# Designing a minibinder for a bacterial hydrolase

The target is a bacterial hydrolase.

Target sequence: MIVYVDVDDTLVRSFGSKQIAMSHTQEYVRKLKEAGASLYCWSSGGAEYARRVATEAGLADCFIAYLPKPQVLVDDVLVENWELQQLHPNECRSQAGDELLAAISGTCR

Starting binder sequence: GNASERNYKAVKQLRAVKDTLLEQPDNKELVGIVKEVIADTKRQMKKVKAAGQEELLKQLESVVATLQGLRKHMLQ

Co-folded model of the target and the binder:
């Protein structure tokens, strides 16, 4: 399963030049990797920013690649018609987060 | 009202502090960050006071008071 993970207000929270790790989301990223997800990290701040933050968080081994977030998609399928699930960072600790981990690993409980 | 409530820097930082405290109630790093946010907000208050923006000054005073209360709670 392909999963894109945001940086700001997902992996870290910024206070001027300082950042605090959102440890619950970072732990969830590690669980996604262990479950067999193919993980990509993306940011409106760009790919190099995403790489730096993920590396500083010790998550570099979890991500296949780093991407900027797009402003324009040239695609014949509207985004609302994609088979796409969006999980809010606060949902990573919820039943929805657990169900996603189970779906990736193929666990049937 | 609404324009004062949308002085985004101070209000956004207060919201981020509250959200971080809820997520990580024992994060010691946040204590130092809150101290810095208070100092930055007080610097903004000096500019606002010099400009005679009394309603905005009262809003920033409320933000500082709230942050000071959160910091006191975290230190207990």
């Amino acid at each position: 399963m392909i999963v894109y993970v945001d940086v700001d207000d997902t992996l870290v929270r910024s206070f001027g030049s300082k950042q605090i790790a959102m440890s619950h989301t970072q732990e969830y990223v590690r669980k996604l990797k262990e479950a067999g997800a193919s993980l990509y990290c993306w940011s409106s701040g760009g790919a190099e920013y995403a790489r730096r933050v993920a590396t500083e968080a010790g998550l570099a081994d979890c991500f296949i690649a780093y991407l900027p977030k797009p402003q324009v998609l040239v695609d014949d399928v509207l985004v609302e018609n994609w088979e796409l699930q969006q999980l809010h960072p606060n949902e990573c600790r919820s039943q929805a987060g657990d169900e996603l981990l189970a779906a990736i690993s193929g666990t049937c409980r | 009202g609404n324009a004062s409530e949308r002085n985004y820097k101070a209000v956004k930082q207060l919201r981020a502090v509250k959200d971080t405290l809820l997520e990580q109630p024992d994060n010691k790093e946040l204590v130092g960050i809150v101290k810095e946010v208070i100092a930055d907000t007080k610097r903004q208050m000096k500019k606002v006071k010099a400009a005679g923006q009394e309603e905005l000054l009262k809003q920033l005073e409320s933000v500082v008071a709230t942050l000071q209360g959160l910091r006191k709670h975290m230190l207990q």

All structures and binding outcomes here are computer predictions, not measurements.

## Trial 1

Q: The starting binder is the reference, meaning the best design so far. It has no reliably modelled position on the target, so no contacts can be assigned. What follows from changing its alanine 3 to serine, glutamine 13 to histidine and glutamine 53 to glutamate?

A: Predicted binding is reduced. The variant also lacks a reliable position, so contacts offer no explanation.

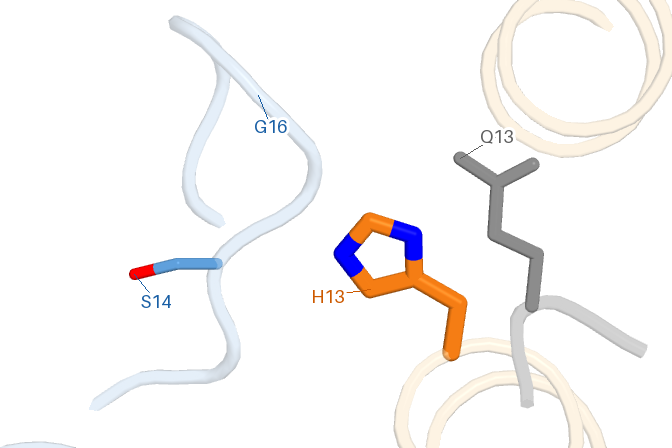
Glutamine 13 to histidine near target Ser14 and Gly16, with the old side chain gray, the new one orange and target residues blue. Each close-up shows one of several predicted models, with close polar atoms joined by dashes; only those that persist from model to model count as bonds in the text.

## Trial 2

Q: What happens with glutamate 23 to alanine, glutamate 29 to glutamine and leucine 30 to isoleucine, none of which has a known target partner?

A: Predicted binding is unchanged. Removing two negative charges leaves the binder's placement unresolved.

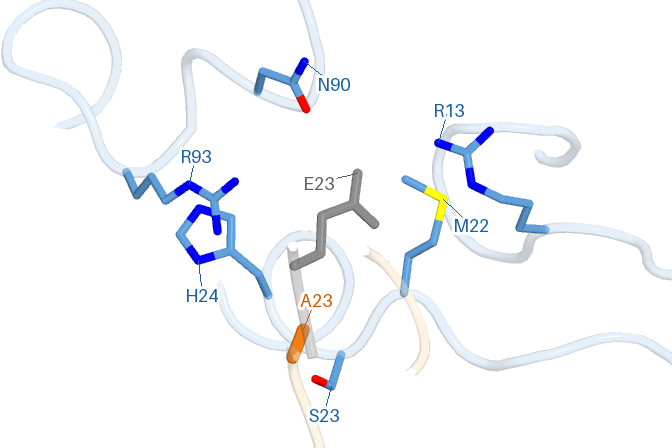
Glutamate 23 to alanine, with target residues including Met22, Ser23 and His24.

## Trial 3

Q: How does the binder fare with glutamine 13 to leucine, alanine 16 to asparagine and leucine 30 to lysine, all without established contacts?

A: The set is predicted to be damaging. No dependable interface emerges, and no single substitution can be blamed.

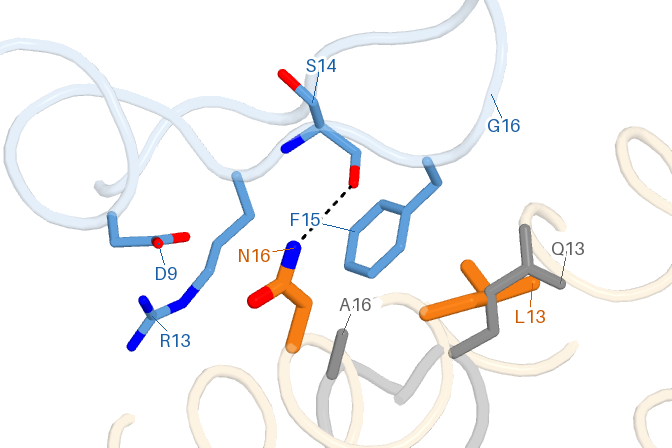
Alanine 16 to asparagine and glutamine 13 to leucine near target Asp9 and Arg13 through Gly16.

## Trial 4

Q: Alanine 16 to leucine, aspartate 19 to tryptophan and glutamate 29 to phenylalanine add hydrophobic bulk at sites with no known partners. What is the effect?

A: Predicted binding is reduced. Such side chains can help when buried, but no convincing docking site appears for them.

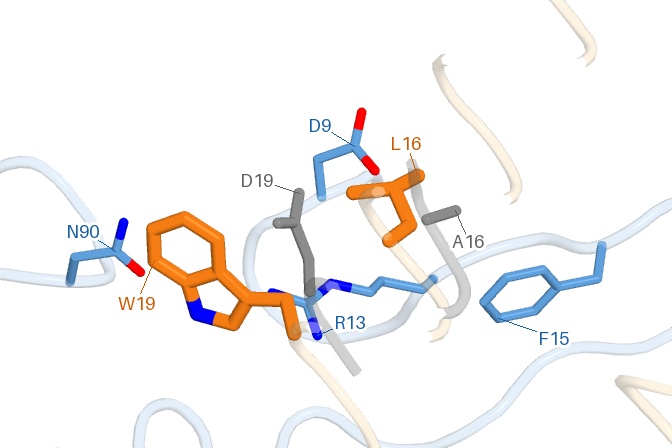
Alanine 16 to leucine and aspartate 19 to tryptophan, with target Asp9, Arg13, Phe15 and Asn90.

## Trial 5

Q: What about alanine 16 to valine alone, at a first-helix site with no assigned contact?

A: Valine is predicted to be damaging, and placement stays uncertain. It branches close to the backbone and may suit this helix less well than alanine.

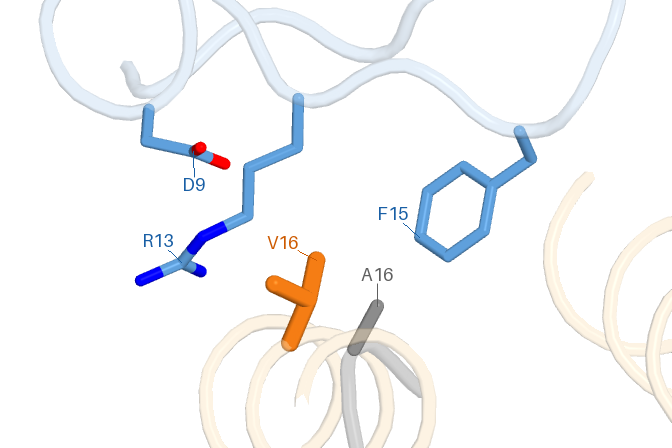
Alanine 16 to valine near target Asp9, Arg13 and Phe15.

## Trial 6

Q: Binder Ser62, in the third helix, has no known partner. What does serine 62 to glutamate do?

A: It leaves predicted binding unchanged. Glu62 makes no consistent contact with the target, which probably explains why.

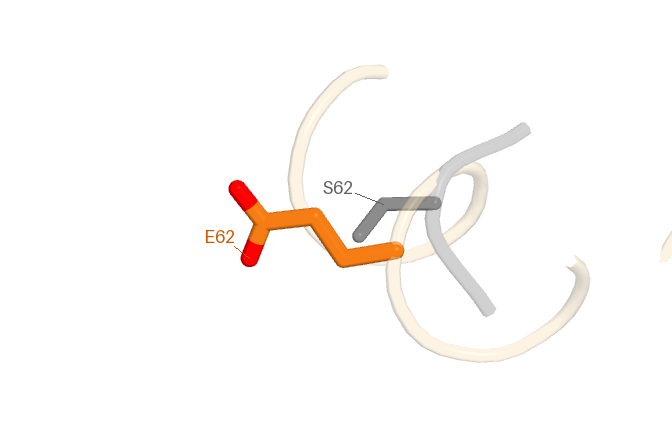
Serine 62 to glutamate, with no target residue close enough to draw.

## Trial 7

Q: Binder Glu36, in the second helix, has no established contact. How does glutamate 36 to isoleucine compare?

A: It is predicted to be tolerated. Trading charge for a hydrophobic side chain leaves the docking unsettled.

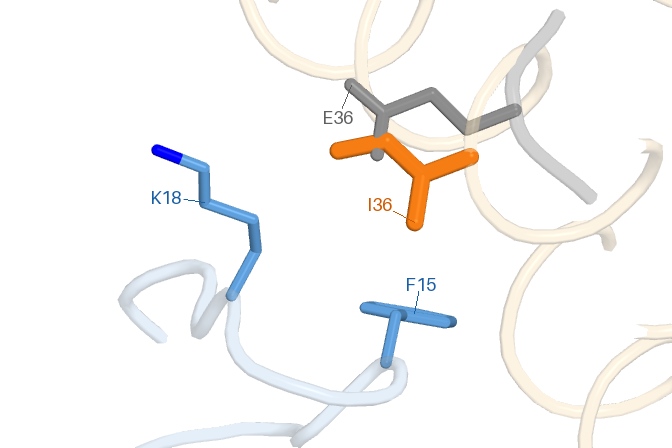
Glutamate 36 to isoleucine near target Phe15 and Lys18.

## Trial 8

Q: What comes of aspartate 19 to leucine, at a first-helix site without a known partner?

A: Predicted binding is unchanged. Leu19 rests against target Arg13, whose side chain has a hydrocarbon stretch, but this contact seems insufficient to matter.

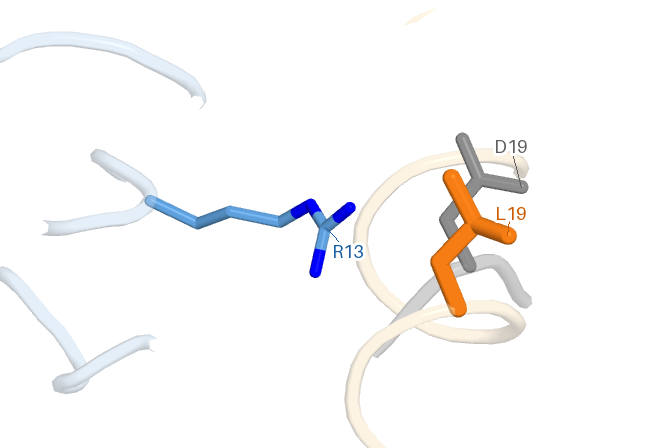
Aspartate 19 to leucine beside target Arg13.

## Trial 9

Q: Binder Ala16 still has no assigned contact. What does alanine 16 to leucine do alone?

A: Leucine is predicted to be tolerated, though placement remains unreliable. It favors helices more than valine does, which may explain the difference from trial 5. The loss in trial 4 therefore probably involves the other substitutions.

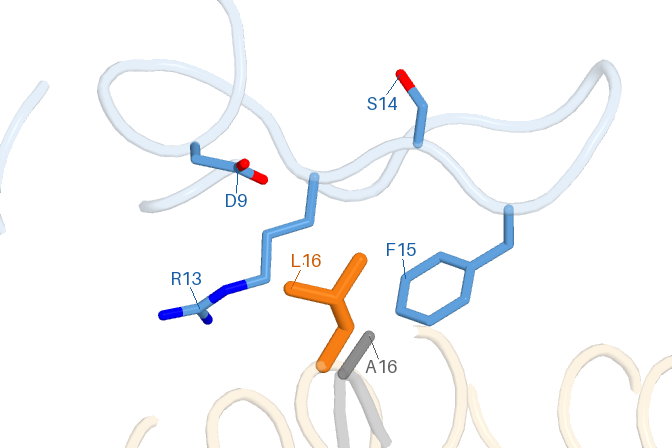
Alanine 16 to leucine near target Asp9, Arg13, Ser14 and Phe15.

## Trial 10

Q: What results from threonine 20 to valine, glutamine 24 to arginine and glutamate 29 to alanine, where no contacts are established?

A: Together they reduce predicted binding. Without a credible interface, the cause stays open.

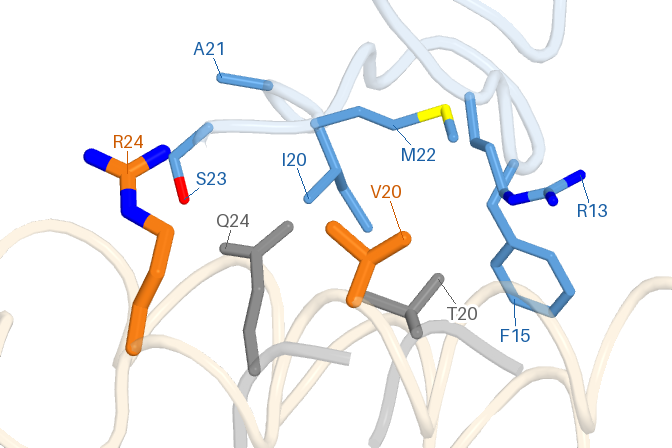
Threonine 20 to valine and glutamine 24 to arginine, with target residues including Arg13, Ile20 and Ala21.

## Trial 11

Q: Aspartate 19 to phenylalanine, glutamate 23 to glutamine and glutamate 36 to threonine remove acidic groups with no known partners. How does the variant compare?

A: Predicted binding is reduced. The binder again finds no definite position, so contacts cannot explain the loss.

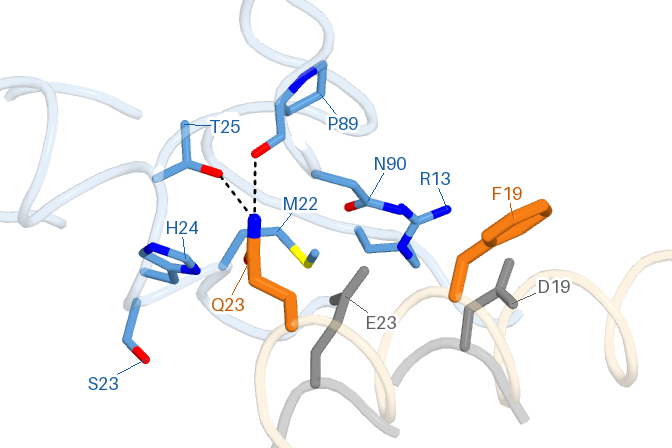
Glutamate 23 to glutamine and aspartate 19 to phenylalanine, with target residues including Arg13, Ser23 and His24.

## Trial 12

Q: What happens with glutamine 13 to histidine, leucine 22 to methionine and glycine 32 to proline, all at sites without assigned contacts?

A: Predicted binding is greatly improved, and this variant becomes the reference, carrying all three substitutions forward. The binder now has a defined position, with its His13 hydrogen-bonded to the backbone of target Ser14.

Binder Met22 and Pro32 make no lasting target contact, but may alter how the first two helices sit together. Histidine also appeared in trial 1, where predicted binding fell, so no single substitution earns the credit.

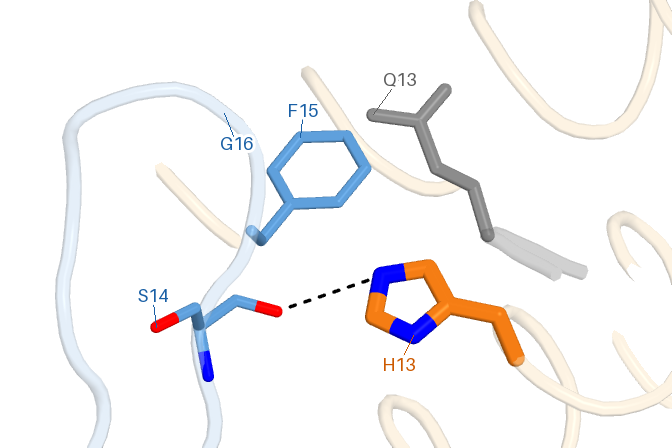
Glutamine 13 to histidine beside target Ser14, Phe15 and Gly16.

## Trial 13

Q: In the new reference, binder Ser62 has no regular target contact. What does serine 62 to glutamate do here?

A: Predicted binding is unchanged. Glu62 also stays out of the interface, suggesting that this third-helix site has little influence.

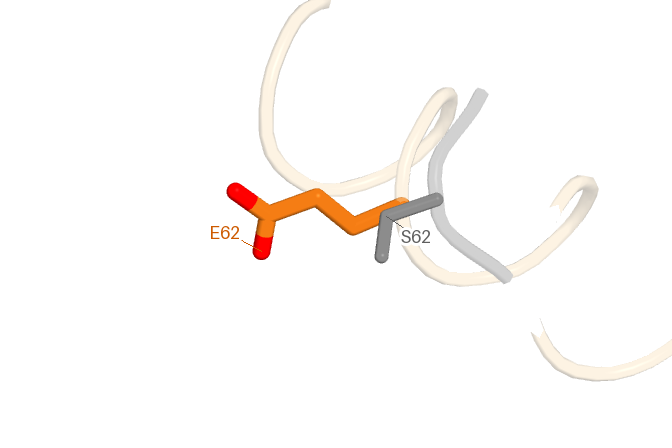
Serine 62 to glutamate, with no target residue near enough to show.

## Trial 14

Q: Binder Glu23 lies against target Met22 and His24, and hydrogen-bonds to the Ser23 side chain and the backbone of Ser23 and His24. What is the effect of glutamate 23 to lysine?

A: It is predicted to be severely damaging. Lys23 retains only a contact with His24. A carboxylate can accept hydrogen bonds from backbone amides and serine at the start of this target helix, whereas lysine's charged amine cannot. Replacing Glu23 with alanine probably cost nothing in trial 2 because that reference had no settled interface to lose.

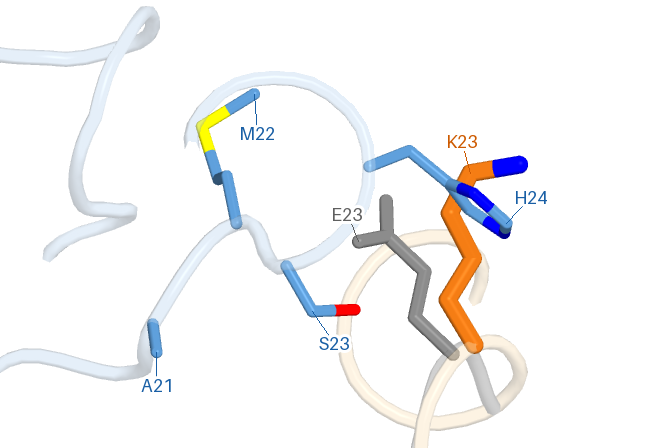
Glutamate 23 to lysine beside target Ala21, Met22, Ser23 and His24.

## Trial 15

Q: Binder Thr20 hydrogen-bonds to target Arg13 and nestles against Arg13, Ile20 and Met22. Binder Gln24 hydrogen-bonds to the backbone of target Ala21, while binder Gln59 has no consistent contact. What follows from threonine 20 to glutamate, glutamine 24 to asparagine and glutamine 59 to glutamate?

A: Predicted binding is sharply reduced, and the defined position is lost. Glutamate may be too long and charged for threonine's partly hydrophobic site, and asparagine may be too short to reach Ala21. The effects cannot be separated.

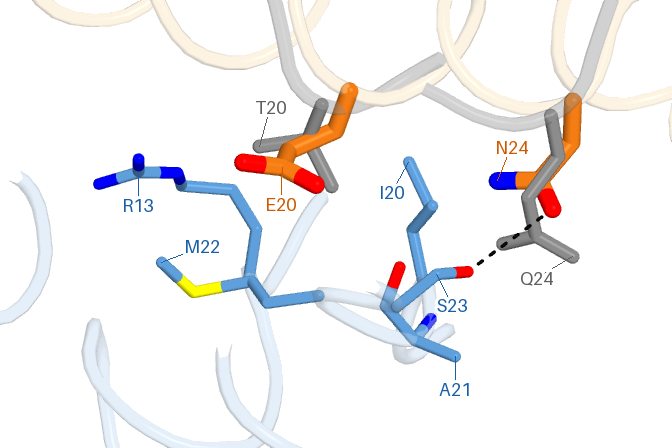
Threonine 20 to glutamate and glutamine 24 to asparagine near target Arg13 and Ile20 through Ser23.

## Trial 16

Q: Binder Asp40, in the second helix, touches target Phe15. What does aspartate 40 to glutamate do?

A: It is predicted to be advantageous, and Glu40 joins the reference. The partner is still Phe15 and the charge is the same. The extra methylene may fit the ring better, or glutamate may stabilize the helix.

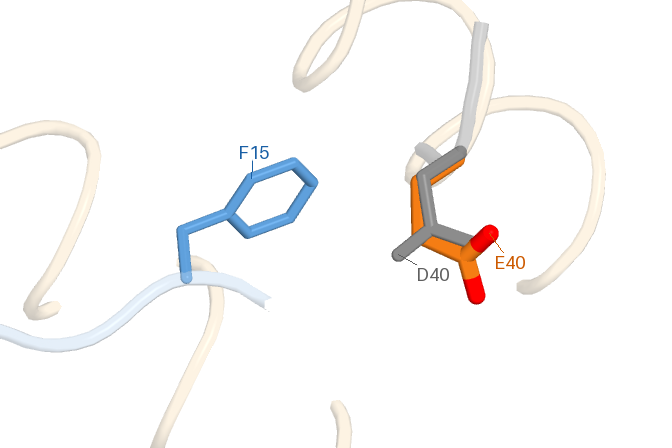
Aspartate 40 to glutamate beside target Phe15.

## Trial 17

Q: Binder His13 bonds to the backbone of target Ser14, binder Val17 touches target Phe15, and binder Thr20 contacts target Arg13, Ile20 and Met22. How do histidine 13 to serine, valine 17 to tryptophan and threonine 20 to tryptophan fare?

A: The combination is predicted to be highly damaging, and the binder no longer docks reliably. The tryptophans probably crowd sites fitted to small side chains, and serine may not reach Ser14, but none is tested alone.

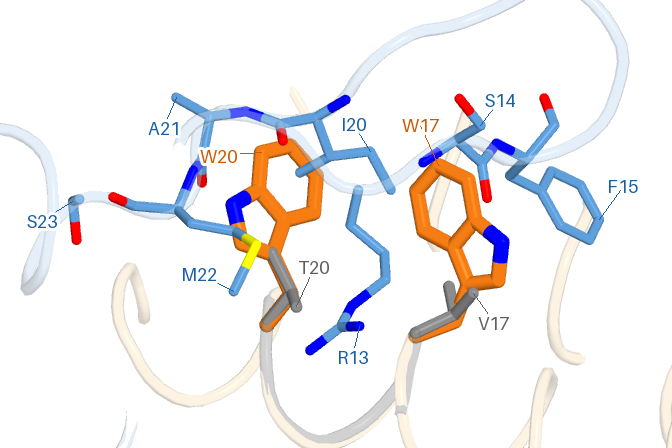
Threonine 20 to tryptophan and valine 17 to tryptophan, laid onto the earlier design's pose, with target residues including Arg13, Phe15, Ile20 and Met22.

## Trial 18

Q: Binder Glu36 forms a salt bridge with target Lys18. What happens with glutamate 36 to arginine?

A: Predicted binding is unchanged. Arg36 only grazes target Phe15 and Lys18, and binder Ile33 loses its contact with Lys18. The salt bridge thus seems dispensable, perhaps because water competes for both charges.

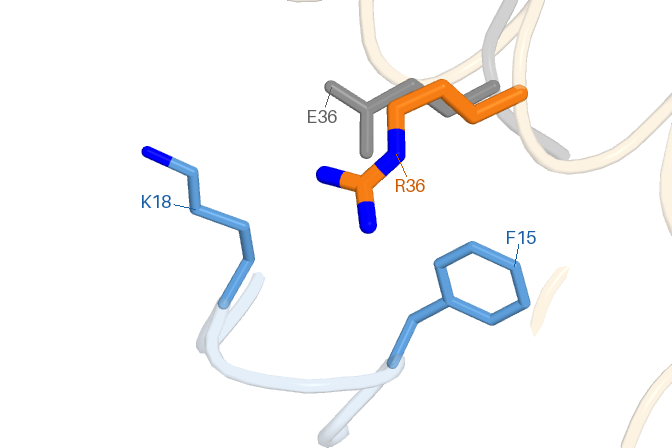
Glutamate 36 to arginine near target Phe15 and Lys18.

## Trial 19

Q: Binder Thr20 sits among target Arg13, Ile20 and Met22, binder Glu36 pairs with target Lys18, and binder Val37 touches target Phe15. What results from threonine 20 to glutamate, glutamate 36 to methionine and valine 37 to methionine?

A: Predicted binding is greatly reduced, and placement becomes uncertain. Glu20 is shared with trial 15 and position 36 tolerates other changes, so suspicion falls on losing Thr20. Met37 could also crowd Phe15.

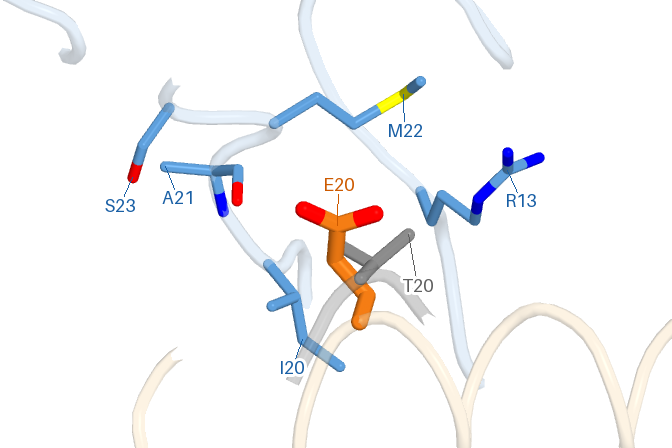
Threonine 20 to glutamate near target Arg13 and Ile20 through Ser23.

## What this target wants

The best design is the reference from trial 16, with glutamine 13 to histidine, leucine 22 to methionine, glycine 32 to proline and aspartate 40 to glutamate. Its predicted binding is greatly improved over the start, and its interface is confidently modelled.

Final binder sequence: GNASERNYKAVKHLRAVKDTLMEQPDNKELVPIVKEVIAETKRQMKKVKAAGQEELLKQLESVVATLQGLRKHMLQ

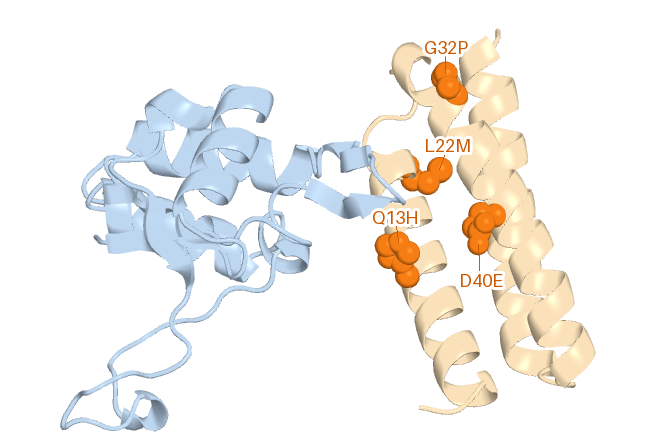
The final complex, with the target pale blue, the binder pale orange and side chains that differ from the start as orange spheres.

The predictions favor a binder whose first two helices cover the target from Arg13 to His24. The clearest preference is for a hydrogen-bond acceptor, binder Glu23, facing target Ser23 and His24. A small, polar side chain appears to suit binder position 20, where threonine bonds to target Arg13 and touches Ile20 and Met22, though it is never changed alone. Binder His13 and Gln24 add hydrogen bonds to the backbone of target Ser14 and Ala21.

Nonpolar contacts fill out the modelled interface. Binder Val17 and Val37 meet target Phe15, as does position 40, where glutamate is favored over aspartate. Binder Leu21 and Ile33 cover target Ile20, and binder Ala16 lies against target Arg13. Binder Met22 and Pro32 are worth keeping with His13, since their gain comes as a set, while positions 36 and 62 tolerate the single substitutions tried.

The predictions argue against lysine at binder position 23 and, less directly, against large or charged side chains at 20 and extra bulk at 17 or 37.